# Edits to a minibinder against sarcosine oxidase subunit gamma

The target is sarcosine oxidase subunit gamma from Rhodobacterales.

Target sequence: MHNLNPISPLGNTKPMSEEFGSYTLSEITSYSLASFTLRKGTEGDARKIIEQFIQGSLPDIMSSNFGKISSFWIGPSQWLIEAPMETHEDLAGELTEISNGKASVTEQTDAWCRFDLNGQELASPLALLCNVDVPSFKGGEVTRCQMDHMGCFLICRDLTNVTILGPRSAANSLHHAIVTALKAVI

Starting minibinder: SRRALREALERLRRLPGYEGKSPTDGVIALLDALERGDEEAEAAIEPIIELMKELTRDERVQEEAERARTDPEAQLKFIRFSRQYLQFNAPGLD

Computed backbone of the complex, before any changes:
């Protein structure tokens, strides 16, 4: 049994946290991710299963539901499920087991790098990164976008805190793009 | 069905503001015009709803599409969803 020390998408043994003026940019590595897709013919059953697991409703299109276990809409009949790694290390395995073949579940934890951007005014730096109408955000939005040609999800946790999920293999490029945008607006 | 999909695309192709090298680009141009509030693009709402119903075949999308017919806030959300779907889910429309 091998127990290798985890390496963050940026290549660090501890997640980075950086300040740029009043903005804080944080690398987040403490959550497990899985995709959950309702299968045709068993949509109702699969929905009941996952809603019992998350103890809440699946969110509507382009929306999120936050809690101890969060969910983000990522496409028709498809959500990302987010849970603390400390309590749900094998989230996809758990979801696969309870789904009993009624949903398609895919491990996503290592497919992504995650940066949380905190600040009082997020529209300015995000306008340099993507073509998303951030000023219209009310909290809970999730959308797919491109940041420097990298396909990302932008999740509005609240008006002062967004999560950016990008391809894990592009973590350094995405980090550079975000830092460049922050430096340009401070 | 393919027939319903084709009919929706034909209606869209004839509308002012349909521009681009592909059906995906043309529909996105109409979505952009709708988001800007261009009055001439209002006729695109119904065929876009039909297009997205055929492309996604998803219960929640259909529910949101129905709300988009009468609720301006739901319509804006549906326009943004449709743009994202066409841009990133490339369903073989072209």
């Amino acid at each position: 049994m091998h127990n290798l020390n985890p390496i963050s998408p940026l290549g660090n043994t501890k997640p980075m946290s950086e300040e740029f003026g009043s903005y804080t940019l944080s690398e987040i590595t403490s959550y497990s991710l899985a995709s959950f897709t309702l299968r045709k013919g068993t949509e109702g059953d699969a929905r009941k299963i996952i809603e019992q697991f998350i103890q809440g409703s699946l969110p509507d299109i382009m929306s999120s539901n936050f809690g101890k276990i969060s969910s983000f809409w990522i496409g028709p009949s498809q959500w990302l499920i987010e849970a603390p790694m400390e309590t749900h290390e094998d989230l996809a395995g758990e979801l696969t087991e309870i789904s009993n073949g009624k949903a398609s579940v895919t491990e996503q934890t290592d497919a992504w790098c995650r940066f949380d951007l905190n600040g009082q005014e997020l529209a300015s730096p995000l306008a340099l990164l993507c073509n998303v109408d951030v000023p219209s955000f009310k909290g809970g939005e999730v959308t797919r976008c491109q940041m420097d040609h990298m396909g990302c999800f932008l999740i509005c946790r609240d008006l002062t805190n967004v999560t950016i999920l990008g391809p894990r293999s592009a973590a350094n490029s995405l980090h550079h793009a975000i830092v460049t945008a922050l430096k340009a607006v401070i | 069905s393919r027939r319903a999909l084709r009919e929706a695309l034909e209606r869209l192709r004839r509308l002012p503001g349909y521009e681009g090298k592909s059906p995906t680009d043309g529909v996105i141009a109409l979505l952009d015009a709708l988001e800007r509030g261009d009055e001439e693009a209002e006729a695109a709402i119904e065929p876009i709803i039909e297009l997205m119903k055929e492309l996604t075949r998803d219960e929640r999308v259909q529910e949101e599409a129905e709300r988009a017919r009468t609720d301006p806030e739901a319509q804006l959300k549906f326009i943004r969803f449709s743009r994202q779907y066409l841009q990133f889910n490339a369903p073989g429309l072209d």

All structures and binding effects described here are predicted by computer, and none has been measured in a lab.

## F88L

Replacing F88, on the binder's fifth helix, with leucine gives a far poorer predicted binder than the starting design, which is the initial parent sequence. The phenylalanine lies against R144, C145 and Q146 on a strand of the target. With leucine, the binder cannot be placed reliably. Both side chains are hydrophobic, so the size or flat shape of the ring probably matters.

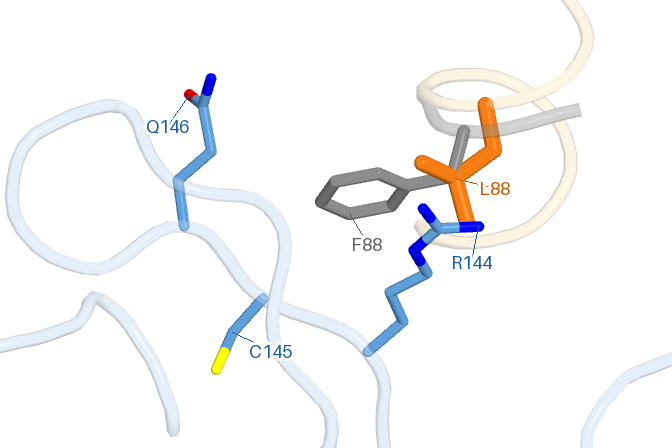
F88L overlaid on the parent's pose, with the old side chain in gray, the new one in orange, and target residues R144, C145 and Q146 in blue. The close-ups each come from a single predicted structure, whose polar contacts are dashed; some don't hold up in repeat predictions, and the text doesn't count them.

## T56Y

T56Y, in the binder's third helix, is computed to be strongly unfavorable. The parent's threonine rests against target loop residue P76, whereas the variant has no dependable bound arrangement. A tyrosine ring may need more room than this spot offers.

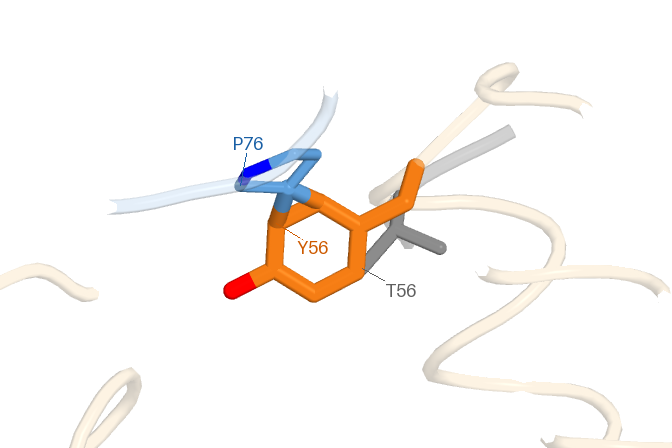
The T56Y edit beside target residue P76.

## F88N

With asparagine at binder position 88, the variant is a much poorer predicted binder. Its position on the target is uncertain. A small polar amide is presumably a weak substitute for the broad ring that covers target residues R144 through Q146.

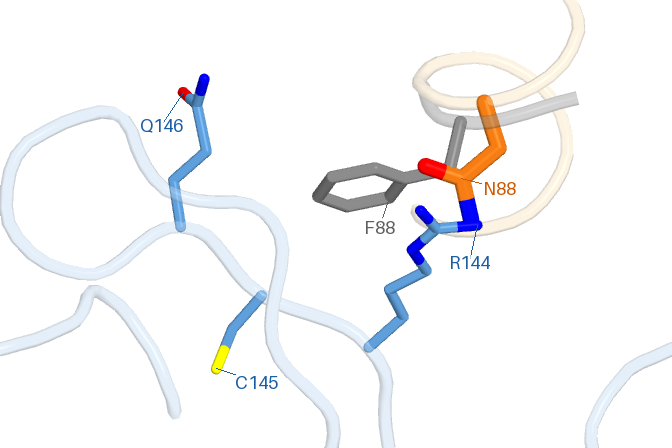
F88N superimposed on the parent's pose, with target residues R144, C145 and Q146.

## Q84L

The edit Q84L, also in the binder's fifth helix, is computed to be highly unfavorable. Glutamine fits against target T143 and R144, forming hydrogen bonds with T143 and the backbone of R144. A leucine side chain can make neither bond, which may be why no convincing complex emerges.

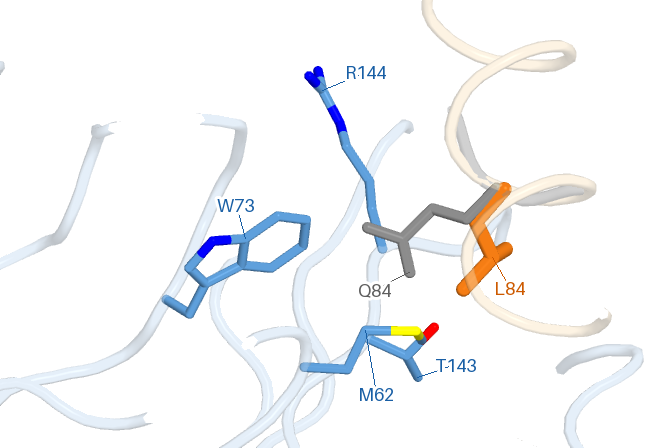
Q84L placed on the parent's pose, among target residues M62, W73, T143 and R144.

## F88D

F88D makes a far poorer predicted binder than the parent sequence. The ring that meets the target strand gives way to a short, charged side chain, and the binding mode becomes unclear. Aspartate might seem a natural partner for target R144, but it offers little packing surface and is costly to pull out of water.

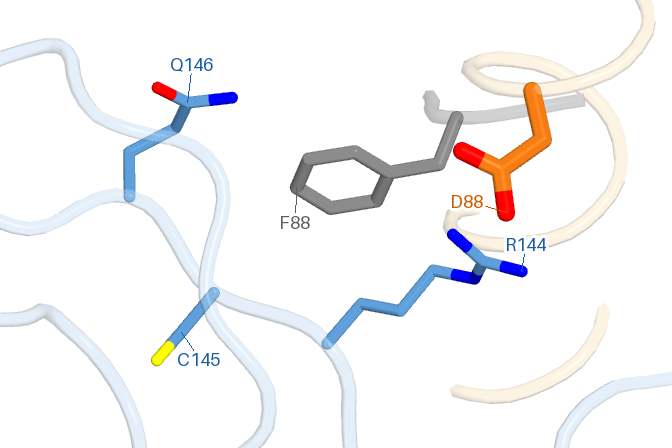
The F88D edit next to target residues R144, C145 and Q146.

## F88E

Glutamate at the same position is computed to be very unfavorable too. It reaches farther than aspartate, yet still yields no trustworthy placement. Taken together, the leucine, asparagine and acidic variants suggest that this stretch of target strand prefers a broad aromatic surface.

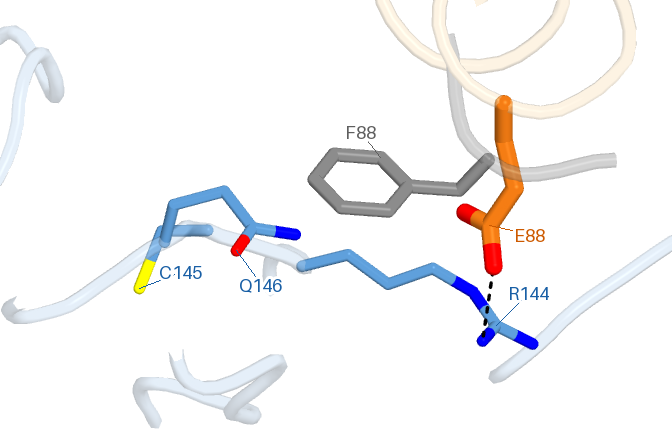
F88E shown with target residues R144, C145 and Q146.

## E64D

Shortening E64 to aspartate, in the binder's fourth helix, produces a much poorer predicted binder. The parent's glutamate touches target I61, while the variant settles into no reliable position. Since the charge is unchanged, shorter reach or aspartate's weaker preference for helices could be responsible.

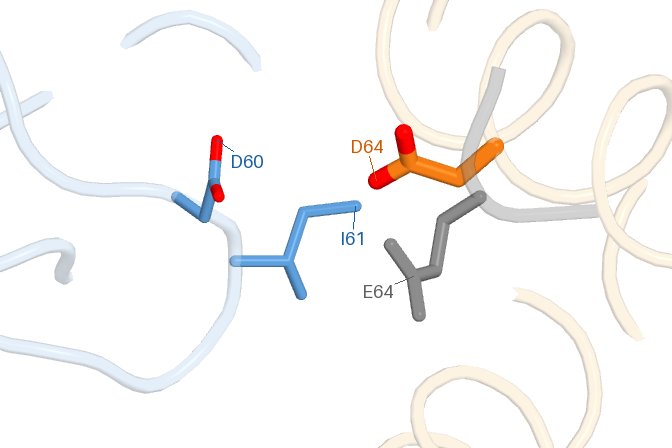
E64D near target residues D60 and I61.

## R60S

R60S, in the binder's fourth helix, is computed to be favorable. The arginine forms a salt bridge with target D60 but also sits near the positive charge of target R47. Serine makes no lasting contact with the target, so relief from repulsion may outweigh the lost bridge. Elsewhere, binder K77 gains contact with target M62, and binder Q84 loses its packing against target T143. This variant becomes the parent sequence.

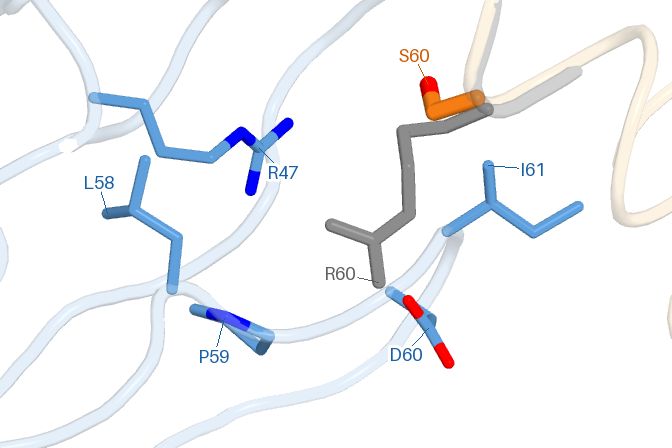
R60S with target residues R47, L58, P59, D60 and I61.

## S60Q

Changing that serine to glutamine gives a better predicted binder again. Where serine has no stable partner, glutamine forms hydrogen bonds with target W73 and the backbone of target P59, and nestles against target I61 and W79. It appears to supply reach and hydrogen bonding without bringing back a positive charge. Q60 is carried forward in the parent sequence.

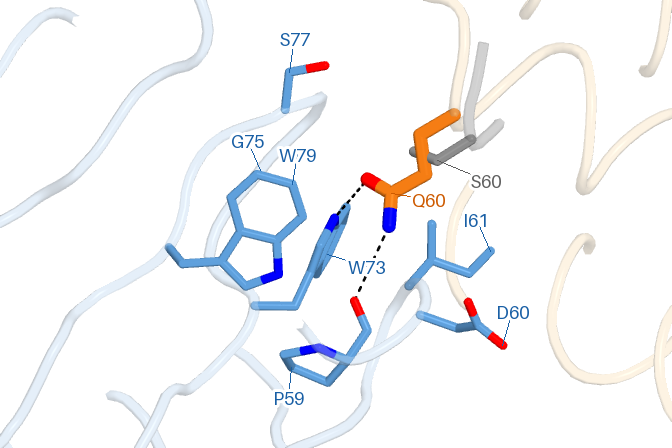
S60Q among target residues including P59, I61, W73 and W79.

## E64M

E64M is computed to be roughly neutral. Methionine keeps the contact with target I61 and removes a negative charge near target D60. Binder K77 gains a salt bridge to target D60 and a hydrogen bond to the backbone of target I61, but loses touch with target M62. Binder Q60 also gives up its hydrogen bonds to target P59 and W73. These changes may cancel out, and the parent sequence keeps E64.

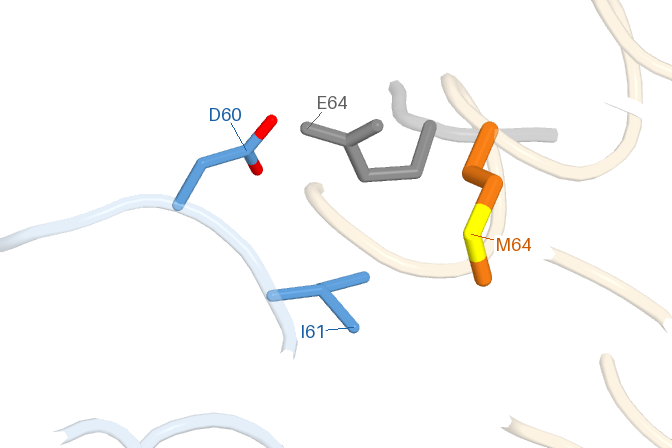
The E64M edit alongside target residues D60 and I61.

## D58K

Reversing a charge in a binder loop with D58K yields a far poorer predicted binder. Both side chains touch target P76, but only aspartate makes a hydrogen bond to target S77. The bond from binder Q60 to the backbone of target P59 also disappears. A short hydrogen-bond acceptor seems to suit this target loop better than a long, positively charged donor.

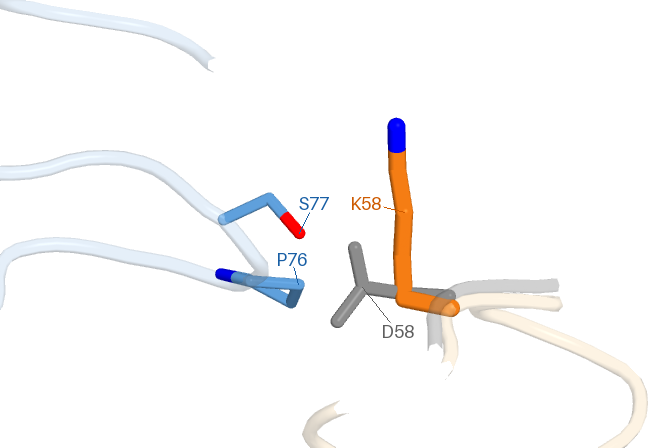
D58K beside target residues P76 and S77.

## F81E

In the binder's fifth helix, F81E is computed to be sharply unfavorable. Phenylalanine sits on a hydrophobic patch made of target I61, M62 and W73, and with glutamate the docking becomes uncertain. The likely cause is the cost of burying a charge among nonpolar side chains.

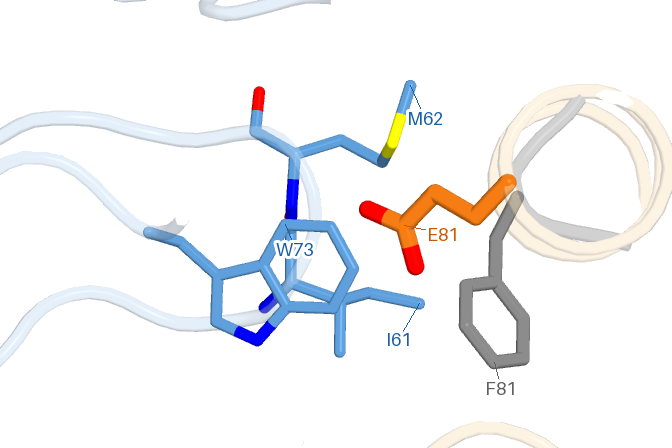
F81E overlaid on the parent's pose, with target residues I61, M62 and W73.

## F81M

Methionine at position 81 makes a far better predicted binder. It meets the same target residues as phenylalanine, I61, M62 and W73, so its partners alone do not explain the gain. Its flexible, nonpolar chain may fit the patch more comfortably than a rigid ring.

Nearby, binder K77 gains a hydrogen bond to the backbone of target I61, while binder R80 and Q84 gain packing against target D133 and T143, respectively. Binder E64 is no longer close to the like charge of target D60, although binder Q60 loses its contacts with target I61 and W73. M81 joins Q60 in the parent sequence.

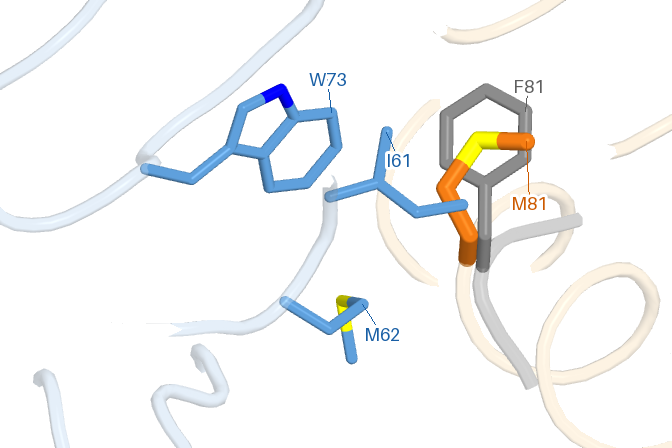
The F81M edit with target residues I61, M62 and W73.

## R57D

The binder loop edit R57D is computed to be unfavorable. In the parent, the backbone of R57 forms a hydrogen bond with target K40, and aspartate replaces this with a salt bridge. However, binder K77 loses its bond to the backbone of target I61, and binder Q84 loses both its hydrogen bond and its packing with target T143. The new charge pair apparently does not make up for those losses, and R57 stays.

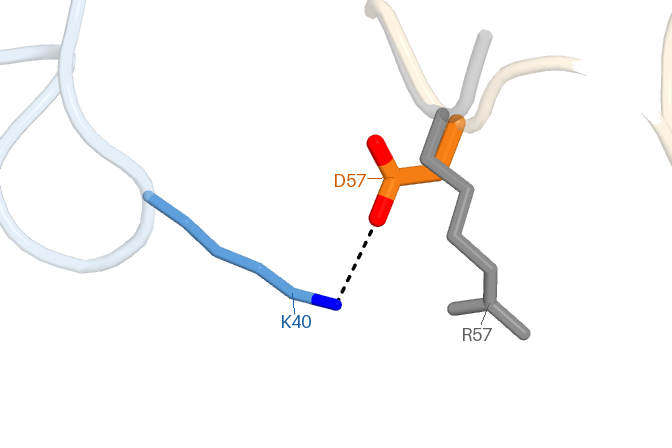
R57D next to target residue K40.

## M81Y

M81Y is a much poorer predicted binder than its parent. Tyrosine still touches target I61, M62 and W73, and binder Q60 regains its contacts with target I61 and W73. But binder K77 loses its hold on target I61, the backbone of binder R57 loses its bond to target K40, and binder E35 comes near the like charge of target D133. The bulkier ring may shift how the whole binder sits, and the edit is not kept.

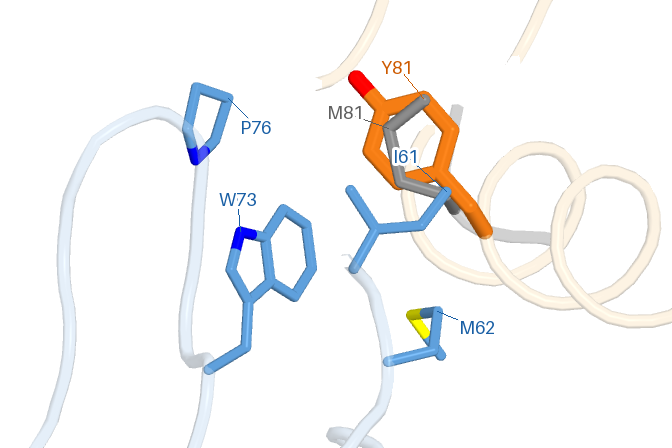
M81Y among target residues I61, M62, W73 and P76.

## R60Q/F81M

The best variant in the series carries R60Q/F81M relative to the starting design. It is a far better predicted binder than the start, and its interface is modelled with confidence.

Final sequence: SRRALREALERLRRLPGYEGKSPTDGVIALLDALERGDEEAEAAIEPIIELMKELTRDEQVQEEAERARTDPEAQLKFIRMSRQYLQFNAPGLD

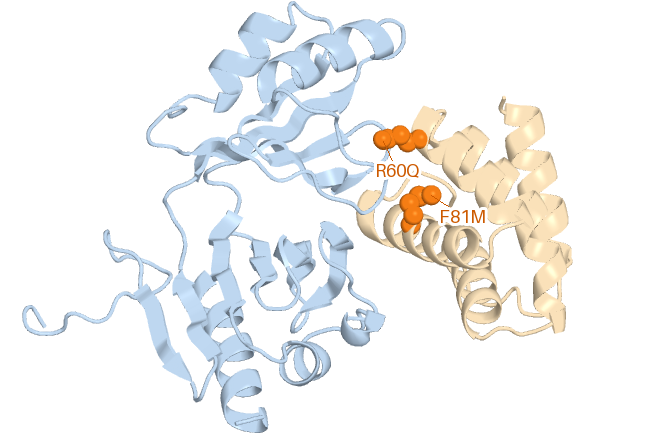
The whole final complex, with the target in pale blue, the binder in pale orange, and the R60Q/F81M side chains as orange spheres.

## What this target wants from a binder

The predictions favor an interface built largely on the binder's fifth helix. At position 81, methionine suits the hydrophobic patch of target I61, M62 and W73 far better than phenylalanine, tyrosine or glutamate. Position 84 favors glutamine over leucine, probably for its hydrogen bonds to target T143 and R144. At position 88, phenylalanine against target R144 through Q146 far outranks every aliphatic, polar or acidic replacement tried. Binder K77, R80 and Y85 also contact the target, as does V61 on the fourth helix, though no variant tests them.

Around target P76 and S77, the predictions favor the binder's compact T56 and hydrogen-bonding D58, with R57 kept between them. Binder position 60 does best with neutral glutamine, which reaches the backbone of target P59 without putting a positive charge near target R47. Position 64 appears to need length more than charge, since glutamate and methionine both reach target I61 and fare similarly.

The binder edits to avoid are tyrosine at 56, charge reversals at 57 or 58, and shortening to aspartate at 64. A salt bridge alone is a poor guide here: at both 57 and 60, the better predicted binder goes without one.